# Tracing a minibinder's interface with CcmA

The target was the cell shape determination protein CcmA, from a Gammaproteobacteria bacterium.

Target sequence: MIGRGKKTRTARVDTVIGKTTSITGDLNFDGSLHVEGTIVGNVKSSSDENSTLVLDEDGMIEGEIDVANIIINGTVLGNIHSRGHAELMAKARIKGTVYYNLIEMAVGSEVNGNLVHSQEEQLGSVEYLDTGSNSETKS

Starting binder sequence: SRFILRGPSPEMSPEEYMEKFKEFMEEASLKMLETIRNNFENLTQHLSPEQREELMKYLEEVIARKQ

The site consisted of target strands and loops between Tyr100 and Gln119. At the start, the binder's N-terminal segment paired with the backbone around Ile103 and Met105, its first helix lay against Val107, and its second ran along Val111 to Leu115. Below, residues numbered up to 67 are the binder's, and higher numbers are the target's.

All structures and outcomes were computed predictions, untested by experiment. Each variant was built on, and compared with, the best design so far, called the parent.

## 1. L5N+E11D+T35I

Applied to the starting binder, L5N+E11D+T35I was predicted to be highly detrimental to binding. No reliable pose emerged. Leu5, in the binder's strand, had rested against Tyr100 and Ile103, a hydrophobic patch that polar asparagine may suit poorly. Isoleucine lacks the hydroxyl with which Thr35 could bond to the Val111 backbone. Loop residue Glu11 had no steady contact. The parent stayed.

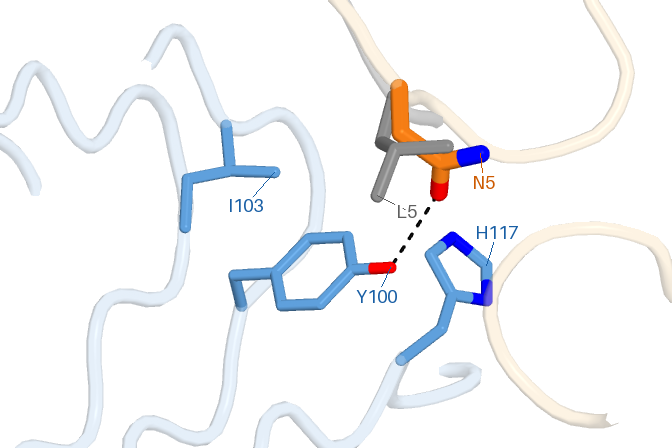
L5N near Tyr100, Ile103 and His117, with the old side chain gray, the new one orange and target residues blue. Dashes in these pictures mark polar contacts in a single prediction; some don't hold up in repeat predictions, and the text doesn't count them.

## 2. F3P+N39S+Q45E

For the F3P+N39S+Q45E variant, predicted binding improved greatly. The pose shifted: Pro3 lay against Val107 and bonded to its backbone, whereas Phe3 had paired with Met105, which now paired with Leu5. In the second helix, Ser39 kept the hydrogen bond to the Leu115 backbone but gave up Asn39's contacts with Gly113 and Asn114. Loop residue Glu45 hydrogen-bonded to His117, which Gln45 had only grazed.

Elsewhere, Ile4 reached Ala106, Ser29 bonded to Glu110, and Met32 met Val111. The new strand register may have fitted better, though no single mutation could be credited. This variant became the parent.

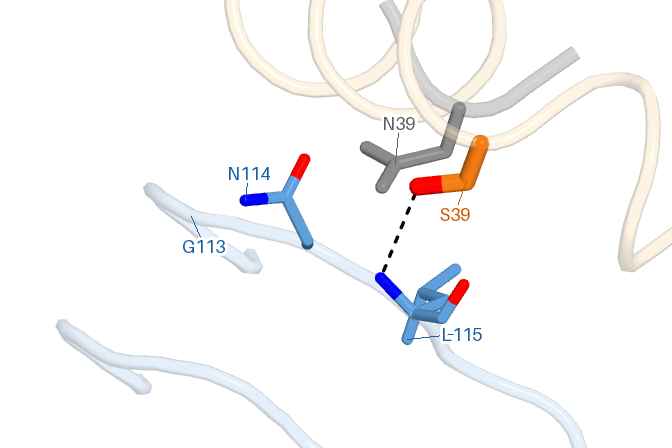
N39S beside target residues Gly113, Asn114 and Leu115.

## 3. K31E+L43S+E45M

The K31E+L43S+E45M variant was computed to bind far more loosely than the parent. In the second helix, Glu31 added a hydrogen bond to Lys31's neighbor Asn112, but brought negative charge near Glu110. Ser43 traded leucine's hydrophobic contact with Leu115 for a bond to its backbone, Met45 let go of His117, and Asn42 lost Tyr100 and Leu115. Repulsion and poorer packing plausibly outweighed the new bonds. None of the mutations was kept.

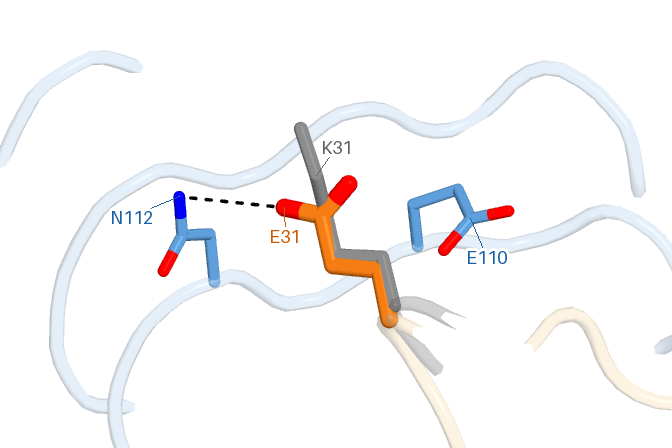
K31E with target residues Glu110 and Asn112.

## 4. R2I+E27H+T35S

Relative to the parent, R2I+E27H+T35S strongly disfavored complex formation in the model. Ile2 leaned on Ala106 and Val107 but lost Arg2's bond to the Val107 backbone. His27, in the first helix, touched Val107 as glutamate had. Ser35 bonded to the Val111 and Gly113 backbones but no longer nestled against Val111 and Leu115, suggesting that threonine's methyl group mattered. The parent was retained.

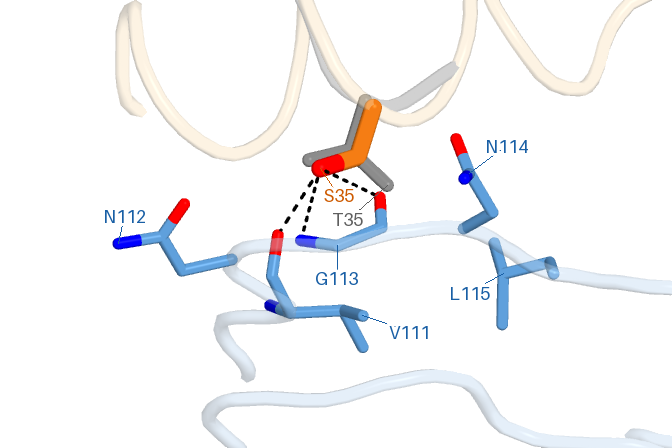
T35S alongside the target stretch from Val111 to Leu115.

## 5. K31I+S39N

With K31I+S39N, predicted binding got much worse. Ile31 touched Glu110 as well as Asn112, placing a hydrophobic group against polar partners. Restoring Asn39 kept the Leu115 bond and regained Asn114, but Asn42 lost Tyr100, Leu115 and Val116. The larger residue at 39 may have displaced the next helical turn. Both mutations were dropped.

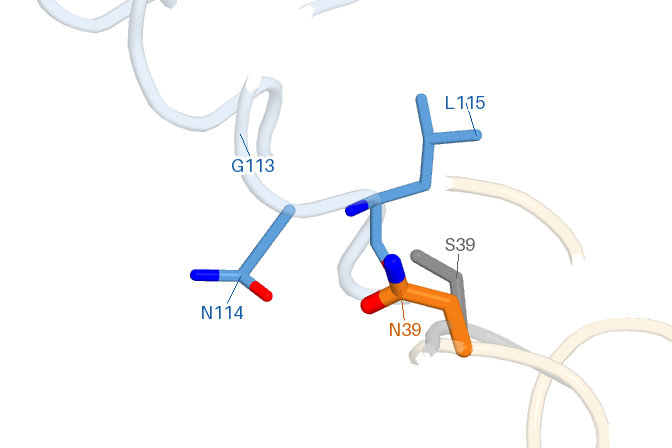
S39N next to target residues Gly113, Asn114 and Leu115.

## 6. I4V+L5H+L43N

Applied to the parent, I4V+L5H+L43N was predicted to harm binding severely. The binder could not be placed with confidence. Previously, Ile4 had touched Glu104 and Ala106, Leu5 had lain on Met105, and Leu43 on Leu115. Shortening the first side chain and making the others polar probably weakened hydrophobic contact on both strand and helix. The parent stood.

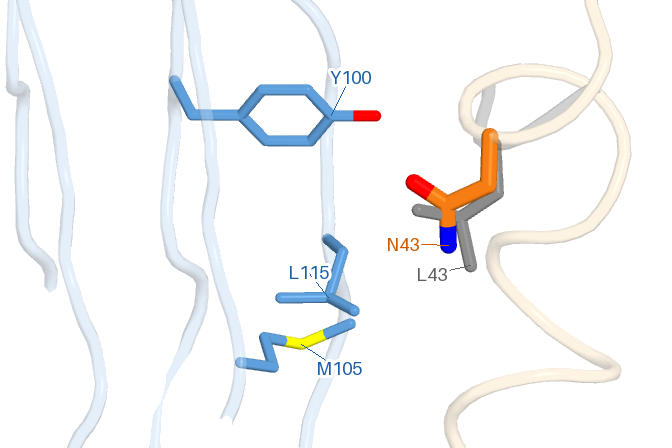
L43N, overlaid on the parent's pose, with Tyr100, Met105 and Leu115.

## 7. F24N+L43A

For F24N+L43A, modelled binding deteriorated sharply. No dependable arrangement was found. Phe24, in the first helix, had covered Met105, Ala106 and Val107, a nonpolar surface that small, polar asparagine would struggle to bury. Alanine at 43 would likewise offer Leu115 less than leucine had. Neither mutation was carried forward.

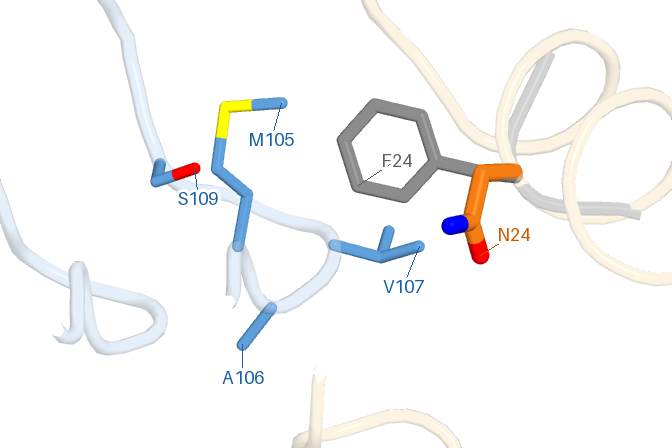
F24N, overlaid on the parent's pose, with Met105, Ala106, Val107 and Ser109.

## 8. M32Q+N38Y

The M32Q+N38Y variant was expected to bind more loosely than the parent. Both positions lay in the second helix. Met32 had contacted Met105, Glu110 and Val111, whereas Gln32 hydrogen-bonded to Ala106, Gly108 and Ser109. Tyr38 settled against Asn114, which Asn38 had scarcely reached, and Ser39 gained a bond there.

However, the Ile4–Ala106, Ser29–Glu110 and Asn42–His117 backbone or side-chain interactions were lost. The new polar bonds apparently did not repay those losses and methionine's packing, and the parent remained.

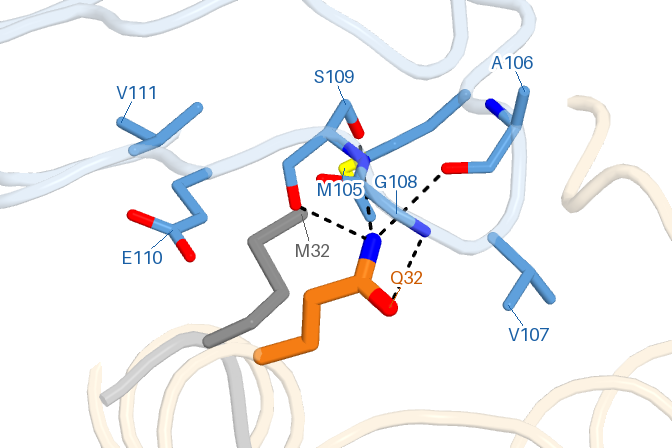
M32Q beside the target segment from Met105 to Val111.

## 9. R6M+S39N+L43F

In the prediction, R6M+S39N+L43F strongly disfavored the complex. Strand residue Met6 still touched Glu104 but, being uncharged, lost arginine's salt bridge. Asn39 held Leu115 as serine had, Phe43 reached Met105 as well as Leu115, and Pro8 gained Leu102 and His117. Yet Ile4 left Ala106, and Asn42 again lost Tyr100 and Leu115, perhaps because of its bulkier neighbors. The variant was set aside.

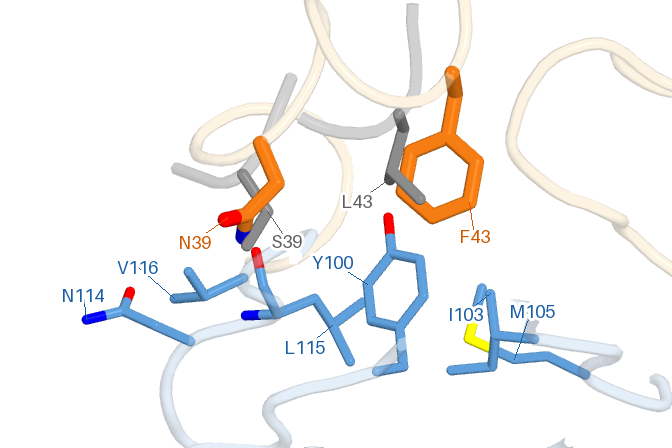
L43F and S39N with Tyr100, Ile103, Met105, Asn114, Leu115 and Val116.

## 10. E11D+K31S

When it came to E11D+K31S, predicted binding got better. Neither residue at 11 made steady target contact, and Ser31 only brushed Glu110, whereas Lys31 had rested on Asn112. The contacts did not explain the gain. This variant became the parent, carrying a mutation, E11D, that had also appeared in the first variant: a combination's outcome need not reflect each member.

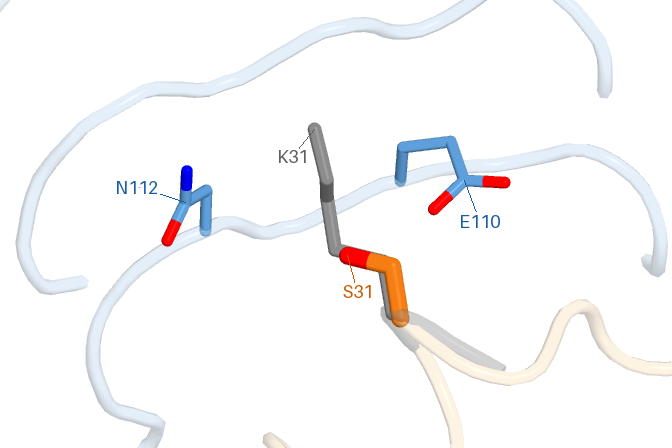
K31S near target residues Glu110 and Asn112.

## 11. G7V+P8G

Applied to the new parent, G7V+P8G was predicted to benefit binding. Val7 kept Gly7's backbone pairing with Ile103 and added side-chain contact with Ile103 and Tyr100. Gly8, in the following loop, gave up proline's contact with Tyr100 and merely skimmed Leu102. Leu43 gained Tyr100, while Asn42 lost its bond to the Leu115 backbone.

Valine favors strands and plausibly filled a hydrophobic gap, with glycine perhaps making room. Both mutations passed into the next parent.

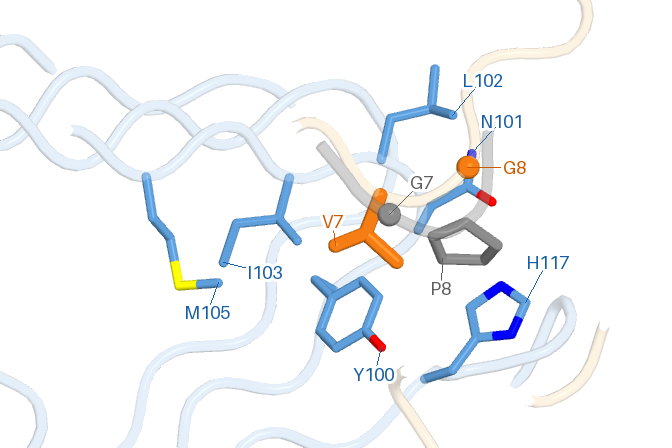
G7V and P8G with Tyr100, Asn101, Leu102, Ile103, Met105 and His117.

## 12. V7L+E27Q

For the V7L+E27Q variant, computed binding deteriorated greatly. Leu7 kept valine's partners, Tyr100 and Ile103, and Gln27 still lay against Val107. Met32 gained Met105, and Asn42 switched a backbone-directed bond from His117 to Leu115. These modest changes left the large drop unexplained, although leucine's shape or the lost charge at 27 may have contributed. The parent was kept.

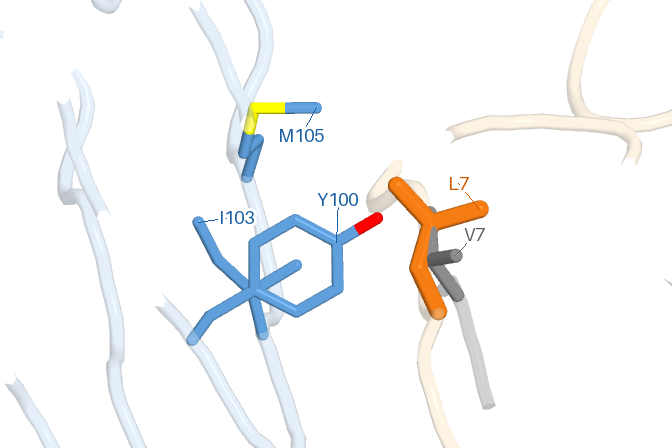
V7L against target residues Tyr100, Ile103 and Met105.

## 13. R2V+T35H+N38S

The R2V+T35H+N38S variant was predicted to be a far looser binder than the parent. Its position on the target was unresolved. Arg2 had by then lacked steady contact, and Asn38 had only grazed Asn114. That made position 35 the likeliest cause, since a histidine ring might not fit where threonine had sat against Val111 and Leu115. Nothing was carried forward.

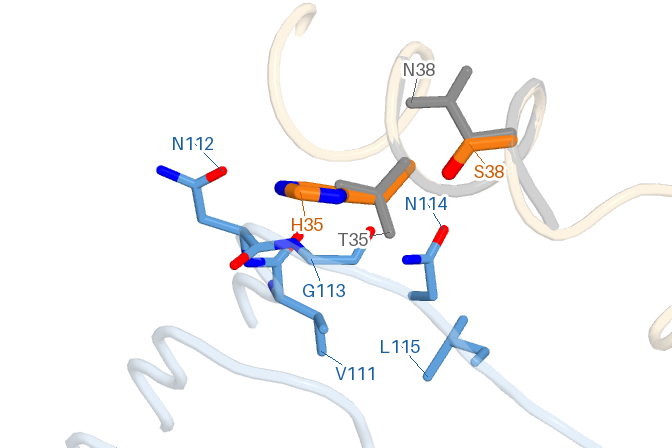
T35H and N38S, overlaid on the parent's pose, along Val111 to Leu115.

## 14. R2L+L5Y+R6K

Compared with the parent, R2L+L5Y+R6K appeared in the model to hinder complex formation severely. No trustworthy pose resulted. Position 2 had been largely free, and lysine could in principle preserve Arg6's salt bridge with Glu104. Tyrosine, however, may have been too bulky and polar for Leu5's place against Met105. The parent was unchanged.

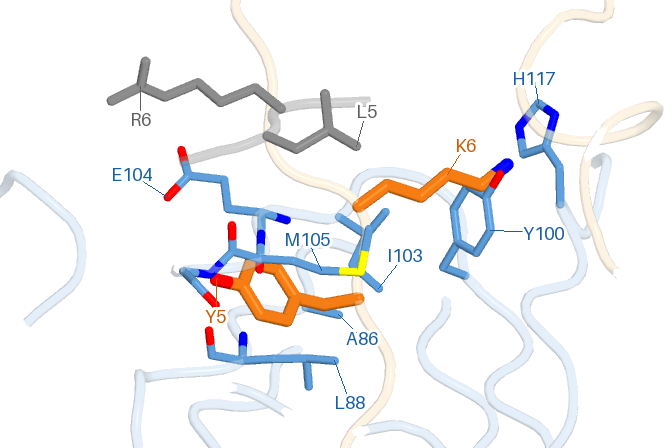
L5Y and R6K, overlaid on the parent's pose, with nearby target residues including Ile103, Glu104 and Met105.

## 15. F24P+L43M

With F24P+L43M, expected binding became much worse. Pro24 hardly reached Val107, gave up phenylalanine's cover of Met105 and Ala106, and may have distorted the first helix. Met43 kept Leu115 but lost Tyr100. Asn42 also lost its bond to Tyr100, and Glu45 parted from His117, suggesting that both helices had loosened. The mutations were discarded.

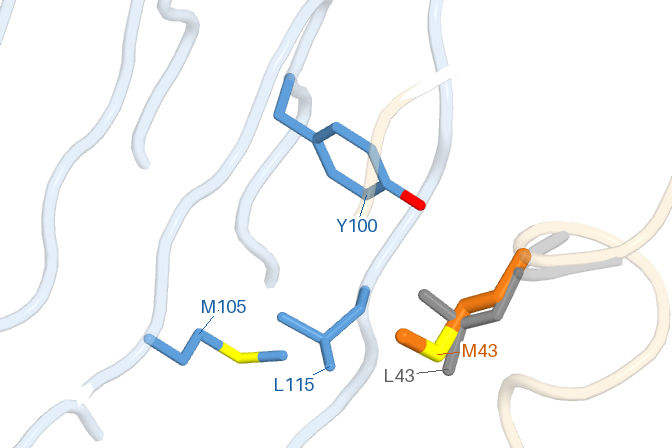
L43M with Tyr100, Met105 and Leu115, with the parent overlaid on the variant's pose.

## 16. I4G+N42S

Applied to the parent, I4G+N42S was predicted to be very damaging to binding. The model settled on no convincing complex. Glycine removed the side chain that had met Ala106 and probably made the strand more flexible. Serine may have been too short to replace Asn42, which had bonded to Tyr100 and His117 and lain along Leu115 and Val116. The parent stayed.

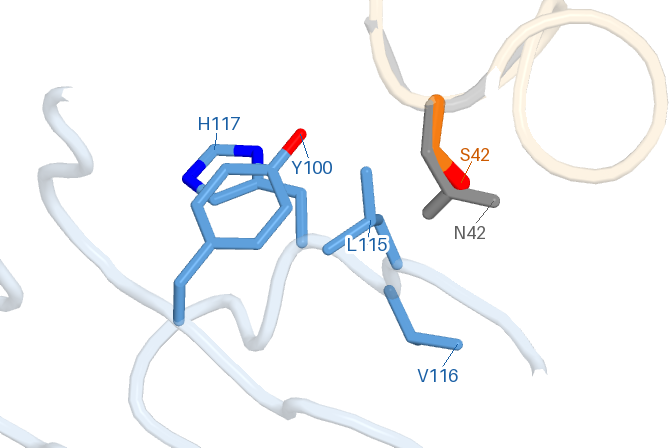
N42S, overlaid on the parent's pose, with Tyr100, Leu115, Val116 and His117.

## 17. R2N+L5P+S39N

For R2N+L5P+S39N, predicted binding fell steeply. The binder's placement was uncertain. Proline lacks an amide hydrogen, so it probably disrupted the backbone pairing that Leu5 had made with Met105. Arg2 had no steady contact to lose, while asparagine may have crowded Ser39's place beside Leu115. None of these mutations was kept.

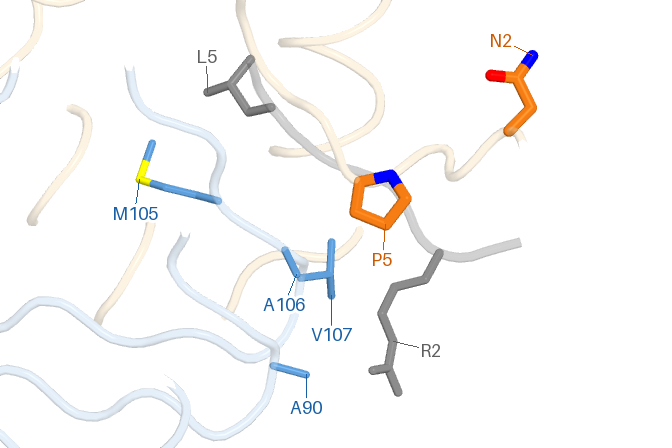
L5P and R2N, overlaid on the parent's pose, with Ala90, Met105, Ala106 and Val107.

## The final design

Variant 11 was the best overall, combining F3P+G7V+P8G+E11D+K31S+N39S+Q45E. It was predicted to bind far better than the starting design, with a confidently modelled interface.

Final binder sequence: SRPILRVGSPDMSPEEYMEKFKEFMEEASLSMLETIRNSFENLTEHLSPEQREELMKYLEEVIARKQ

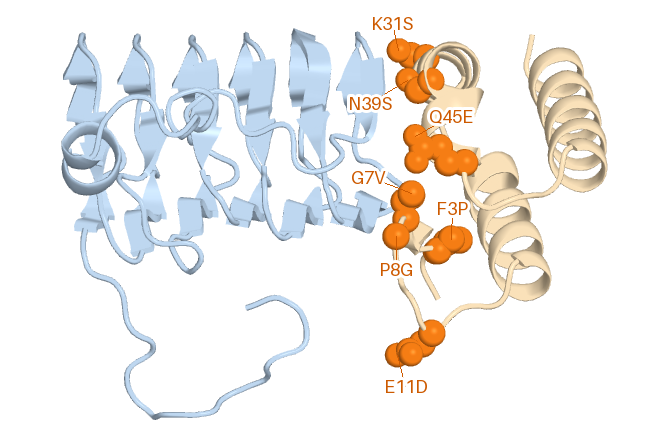
The final complex, with the target pale blue, the binder pale orange and side chains differing from the start as orange spheres.

## What this target wants from a binder

Because mutations always came in groups, preferences at single positions remained inferences. The predictions favored a binder segment paired with the target backbone through Pro3 to Val107, Leu5 to Met105 and Val7 to Ile103. Its side chains were compact and hydrophobic, including Ile4 against Ala106, with positively charged Arg6 facing Glu104.

From the helices, they favored aromatic Phe24 over Met105 to Val107, and nonpolar Met32 and Leu43 against Val111 and the Tyr100–Leu115 patch, respectively. Small polar side chains, Thr35, Ser39 and Asn42, suited the exposed backbone from Val111 to His117. At the edges, Glu27 lay on Val107, Ser29 bonded to Glu110, and Glu45 bonded to His117.

The predictions argued against polar, aromatic or proline replacements for Leu5, shrinking Phe24, replacing Thr35 or Leu43, restoring asparagine at 39, and adding negative charge near Glu110. Variants that traded hydrophobic packing for extra hydrogen bonds repeatedly fared worse.